Q: The target is diguanylate cyclase DosC: MIALVALHRGLLLTQFQRDARTDVTTGLATKRWWRTVAERYLERARANQDSVGVLLLDLDHFKAINDTYGHPTGDLVLREIALSLRDEVREQDVCGRWGGEEFAIALPDIPSAEHLGHIADRIRRRIPQVIVTLPGQDSVISDLTVSIGCALYPAEHLTSVDDVLVAADAALYRAKQAGRNRVELASA

The starting minibinder is: QDEMFELLQPFISEDDYAELVAIVKRAYGPGGNNGRLSEEDRRRFMAIYERALAAFAENPSAYRRPPGYHVRKRAAELAIRAFRR

Structure prediction before any mutation:
Amino acid sequence: MIALVALHRGLLLTQFQRDARTDVTTGLATKRWWRTVAERYLERARANQDSVGVLLLDLDHFKAINDTYGHPTGDLVLREIALSLRDEVREQDVCGRWGGEEFAIALPDIPSAEHLGHIADRIRRRIPQVIVTLPGQDSVISDLTVSIGCALYPAEHLTSVDDVLVAADAALYRAKQAGRNRVELASA
Amino acid sequence: QDEMFELLQPFISEDDYAELVAIVKRAYGPGGNNGRLSEEDRRRFMAIYERALAAFAENPSAYRRPPGYHVRKRAAELAIRAFRR
């Protein structure tokens, strides 16, 4: 009896920890867990004189998808995008859901802003190829696009995860203002 | 079958993959062909398959998961489904 209760409590604690770390809709890291991992990557990079790339991504025109197909279909779109992002990154890279239609990626050991930009552009080019099937139908949602802002740590005056995120967010804003479906790098 | 295309995934070029996606969009997209391939798209699909098979035969070395694996797999599954209709 006591051993069974302890096992049951252990299983419940494991499930609670997973719920705190994993976004249920996308399977990606939660915003909170992503930030924790990114902070550790910056600490390690600072100690080892290495660098960390940060990408912020926003799915273009996602409101229109929800308006046309409803929120359950919008969640399918987000899930398929999440799978595509995970395919394009390394095991050590962390992908998270940053907001309703926003994603974040932290990439340790990125040698330059140019290399980070190439990675981001590869991700961007894959997104239009994502095909989302509609349940019980012979139709799909396709031709999705994403806007991406990039920032590389270290950079002048960037000392924290929040500094890097502000820089990446400013770049993301420029991508959206410049016509969406594009990558922008933070200014050095 | 899906299993056959799984083995060929690393041997489909990026250009042929882009065409595979276009084939799927024509079959399943708005105003599409009710999940069916046109005669021309059936020929395009077979050409992609034959090129991938030839590339596999030339270099049957260790399988490696291709870039964009999930997206490629989804497109291949839908194309095969449409081809069999």

A: All structures and outcomes here come from computation, not measurement.

Q: What do the binder substitutions L53→K, H70→N and R74→T do together?

A: Predicted binding is about the same, so the starting design remains the parent. Position 53 is in helix 3 and the others are in helix 4. Neither design docks reliably, leaving no contacts to compare.

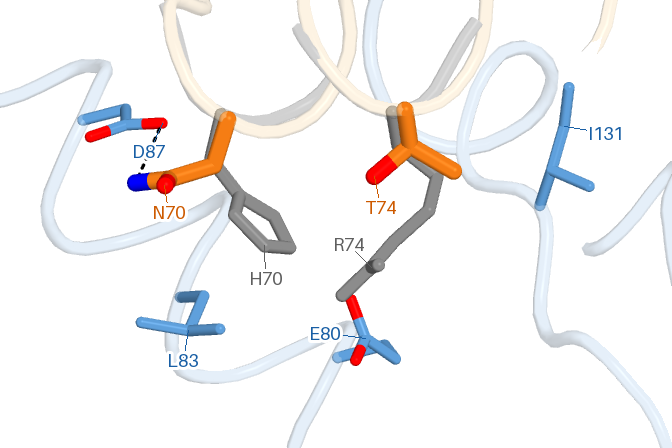
H70→N and R74→T near target E80, L83, D87 and I131, with old side chains gray, new ones orange and target residues blue. The close-ups each come from a single predicted structure, whose polar contacts are dashed; the discussion ignores those that don't recur across predictions.

Q: What about V21→L and K25→M in helix 2, with L78→F in helix 4?

A: This variant is predicted to weaken binding and is dropped. Its placement is also uncertain, so contacts cannot explain the loss.

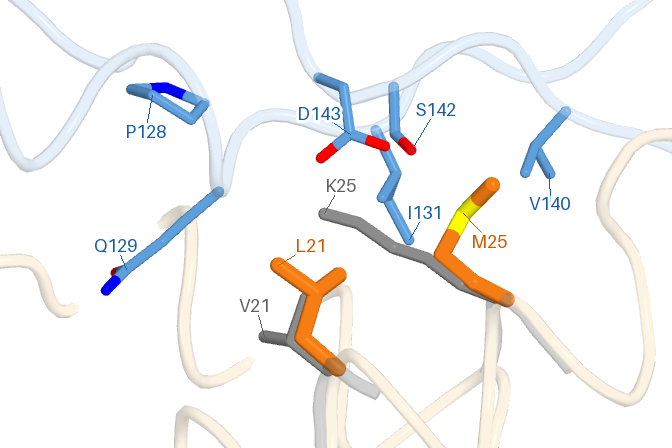
K25→M and V21→L near target P128, Q129, I131, V140, S142 and D143.

Q: And Q9→T, in helix 1?

A: It is expected to make little difference. There is still no dependable binding arrangement, and the parent stays.

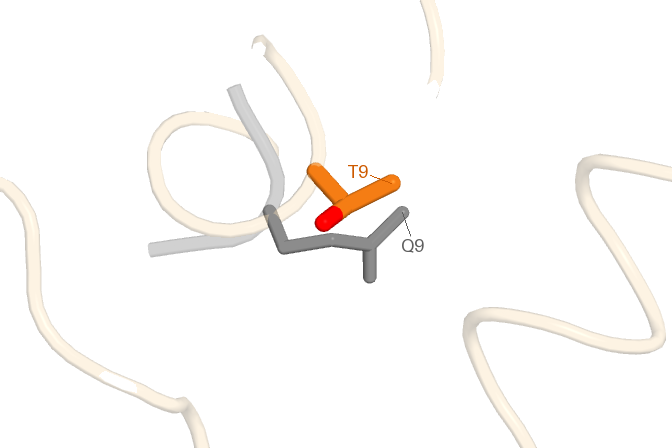
Q9→T, with no target residue close enough to draw.

Q: What happens with Y17→L, in helix 2?

A: A large predicted gain makes this the new parent. The binder now settles into a defined position, with L17 grazing target R126 and Q129. So light a contact suggests that the benefit comes from removing a bulky ring that obstructs the fit.

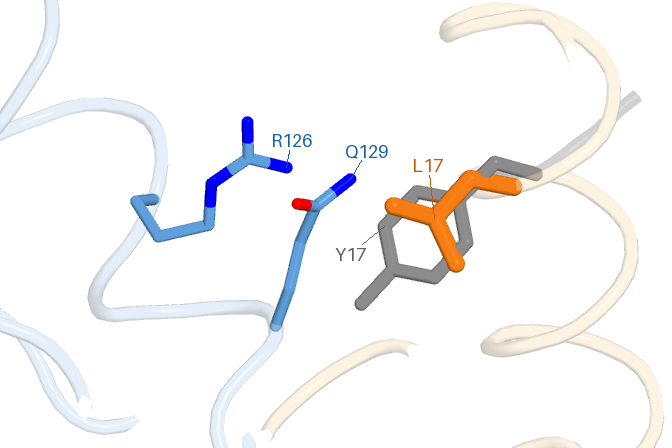
Y17→L beside target R126 and Q129.

Q: How about Y28→F in helix 2, A75→R in helix 4 and R85→Y at the C-terminus?

A: Together they are expected to hurt badly, and the parent stands. In the parent, Y28 rests against target D138, S139 and V140, with a hydrogen bond between its backbone and that of V140. Binder A75 brushes target I131, and R85 forms a salt bridge with target D138. The variant has no reliable placement. Lost charge pairing or crowding at 75 could be responsible, but no substitution is isolated.

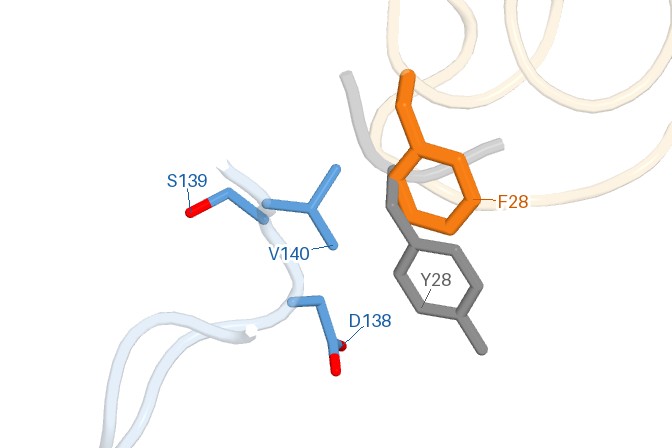
Y28→F overlaid on the parent's pose, near target D138, S139 and V140.

Q: What does H70→N do alone?

A: It brings a large predicted loss and is set aside. Binder H70 lies against target L83 and D87, hydrogen-bonding to D87 through both backbone and side chain. With asparagine the docking becomes uncertain, so this parent may depend on the ring's fit.

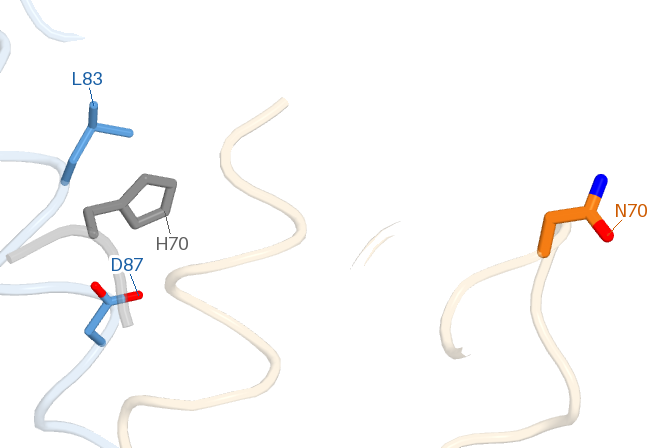
H70→N overlaid on the parent's pose, near target L83 and D87.

Q: And N34→F, in a loop?

A: It is predicted to weaken binding sharply, so N34 stays. That asparagine only skims target D138, which hardly explains why the variant loses its defined position. Perhaps phenylalanine disturbs the loop's shape.

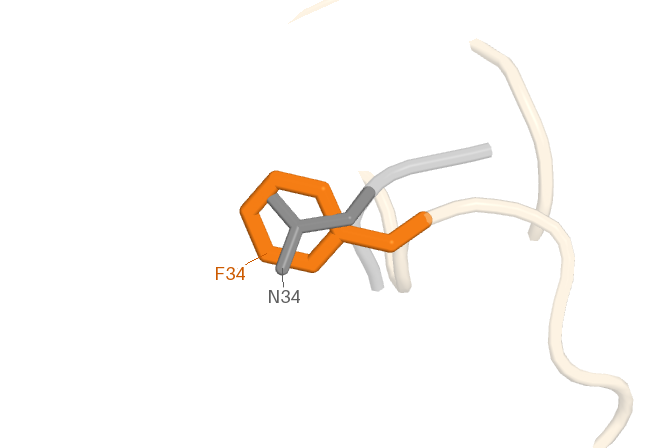
N34→F overlaid on the parent's pose, with no target residue near enough to show.

Q: What comes of R74→S, in helix 4?

A: Predicted binding is essentially unchanged, and the parent is kept. Binder R74 forms a salt bridge with target E80 and leans on I131, while serine makes no lasting contact. Those interactions therefore seem dispensable.

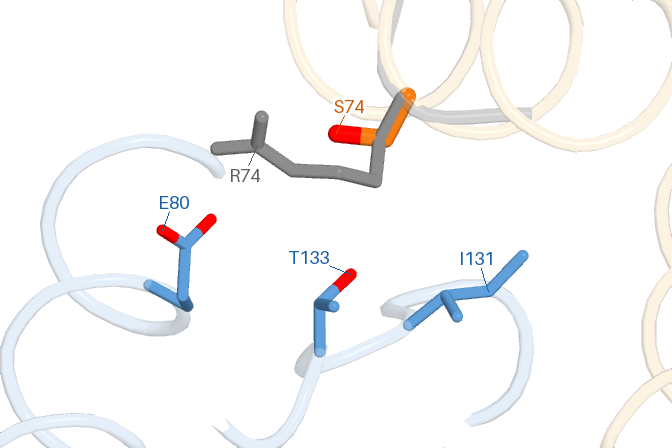
R74→S near target E80, I131 and T133.

Q: How does E14→W, in helix 2, fare?

A: It is a large predicted loss, so E14 remains. The glutamate pairs with positively charged R126 on the target, whereas the variant cannot be placed with confidence. A bulky, neutral tryptophan cannot form that salt bridge, which is a likely reason.

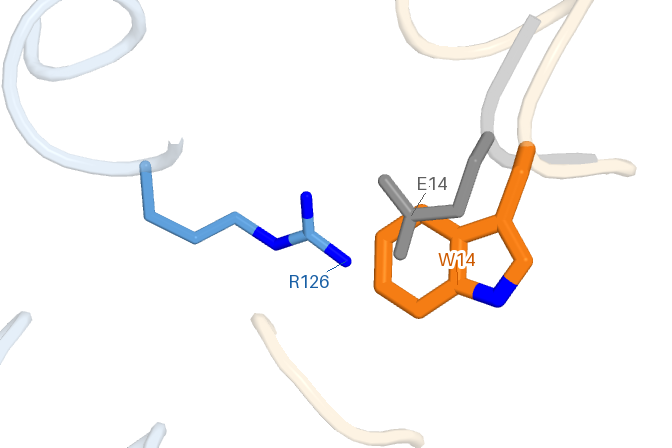
E14→W beside target R126.

Q: And Y69→L, in helix 4?

A: This is expected to hurt greatly and is not kept. Binder Y69 hydrogen-bonds to target D87 through its backbone, which leucine also has, yet reliable docking disappears. The ring may help hold that backbone in place.

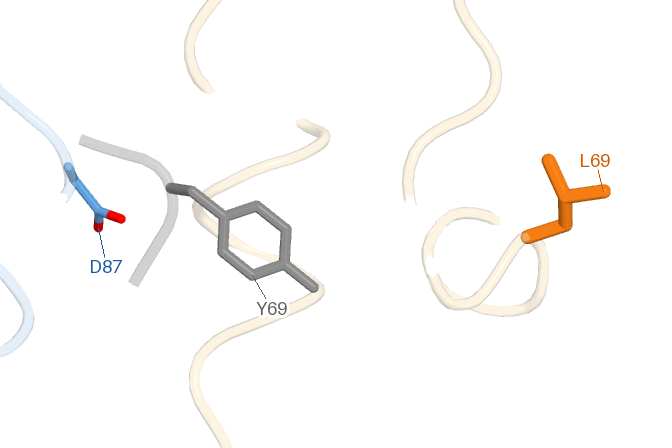
Y69→L overlaid on the parent's pose, near target D87.

Q: What about combining L17→Y, V21→A and the loop substitution G68→A?

A: The combination is predicted to weaken binding severely and is discarded. In the parent, V21 sits against target Q129 and the G68 backbone hydrogen-bonds to target E88; the variant has no settled position. Restoring tyrosine beside target R126 and Q129 plausibly undoes the earlier gain, though reduced packing or a stiffer loop could contribute.

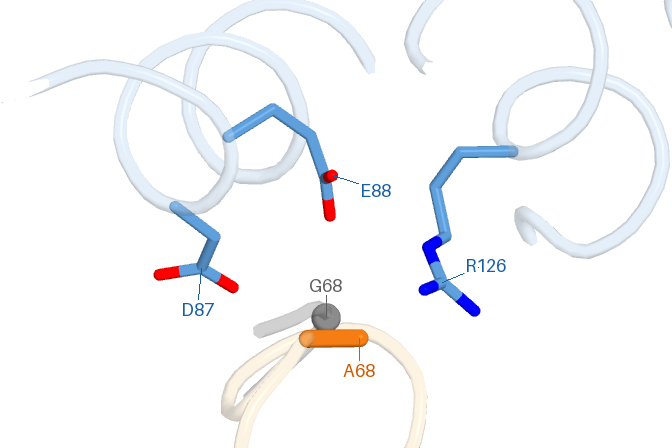
G68→A near target D87, E88 and R126.

Q: What does A75→V do in helix 4?

A: It is predicted to strengthen binding, and the variant becomes the parent. Alanine lightly touches target I131, while valine also reaches Q129, perhaps filling a small gap. Elsewhere, binder K25 takes over from V24 against target I131 and stops packing against D143, so a shift in fit may matter too.

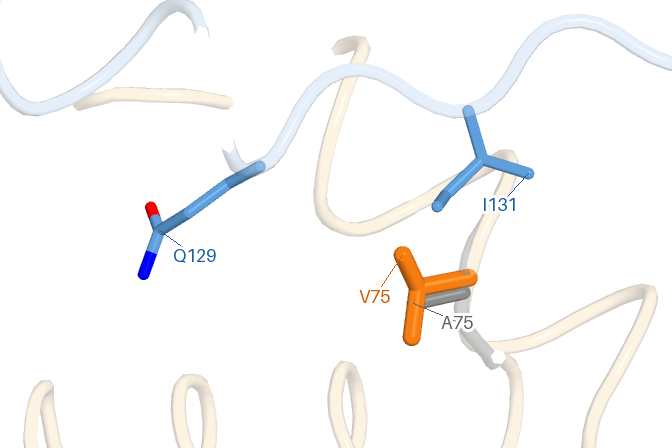
A75→V beside target Q129 and I131.

Q: And Q9→T, L53→K and H70→N together?

A: They give a predicted gain, and all are carried forward. Positions 9 and 53 make no persistent target contact before or after. Binder N70 keeps histidine's packing against target L83 and D87 and its backbone bond to D87, and adds a side-chain hydrogen bond to D87 that the current parent lacks. That may help, but H70→N alone is a large predicted loss in the earlier parent. Its effect seems to depend on the surrounding sequence, and no single substitution can take the credit.

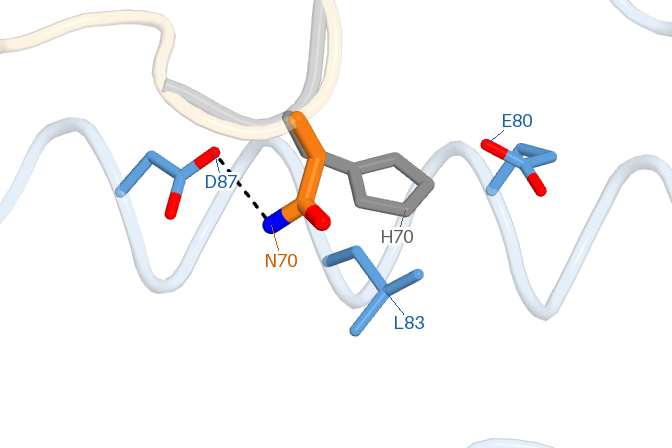
H70→N near target E80, L83 and D87.

Q: What about N34→G, V75→A and, in helix 3, F45→L?

A: A large predicted loss leaves the parent in place. The variant no longer docks convincingly. Binder N34 and F45 have no stable target contact in the parent, so changing them might disturb the fold, while V75→A gives up the valine that grazes target Q129 and I131. These effects cannot be separated.

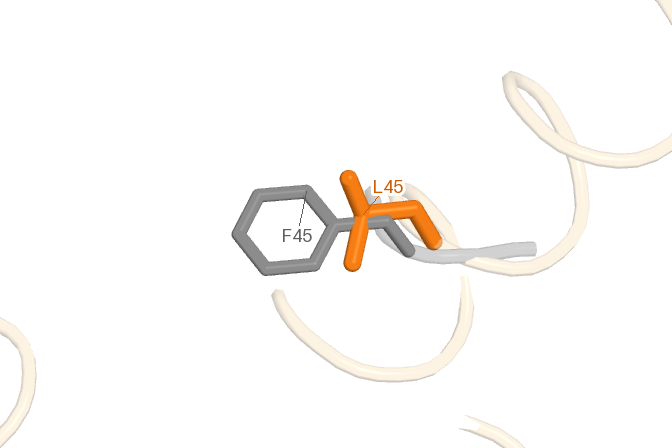
F45→L overlaid on the parent's pose, with no target residue within drawing range.

Q: And E77→Q, in helix 4?

A: It is expected to be roughly neutral, so the parent stays. Neither residue consistently touches the target, which may be why the charge matters little.

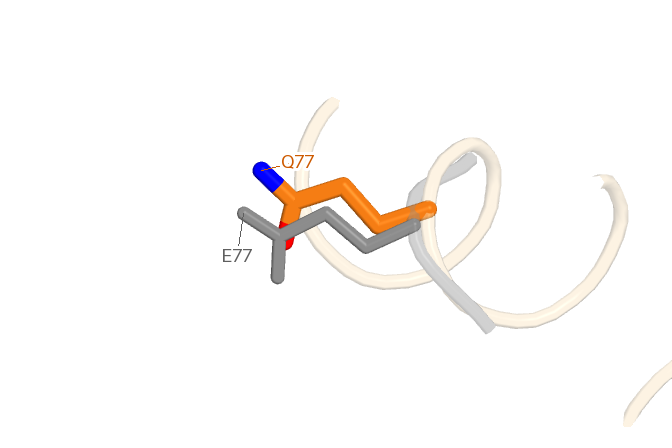
E77→Q, with no target residue close enough to show.

Q: Which design is best overall?

A: The one carrying Q9→T, Y17→L, L53→K, H70→N and A75→V, with a confidently modelled interface and a large predicted gain over the start: QDEMFELLTPFISEDDLAELVAIVKRAYGPGGNNGRLSEEDRRRFMAIYERAKAAFAENPSAYRRPPGYNVRKRVAELAIRAFRR

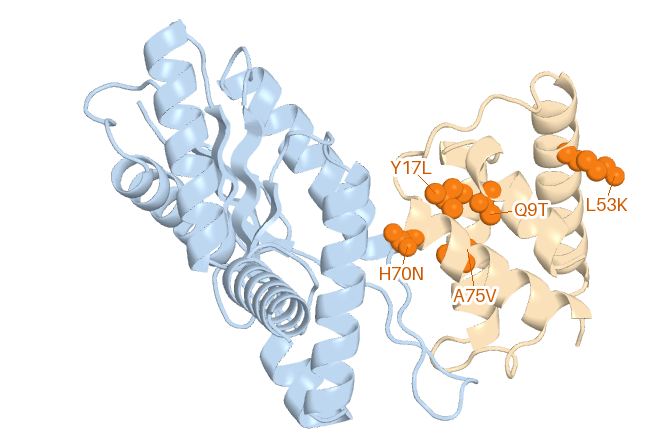
The final complex, with the target pale blue, the binder pale orange and side chains that differ from the start as orange spheres.

Q: What does this target want from a binder?

A: The predictions favor nonpolar side chains along target Q129 to T133, supplied by binder V21, V71 and L78. Beside them, leucine is preferred to tyrosine at 17, and valine to alanine at 75. Aromatic Y28 covers target D138 and V140.

Complementary charges complete this surface: binder E14 pairs with target R126, K25 with D143, R65 with D87, and R85 with D138, though only E14 is probed alone. The bridge from binder R74 to target E80 appears optional. The backbone of binder residues 68 to 70 hydrogen-bonds to target D87 and E88, with asparagine at 70 favored only alongside other changes.

The predictions argue against bulky aromatics at binder positions 14, 17 and 34, and against trading Y69 for leucine, even though its target contact runs through the backbone.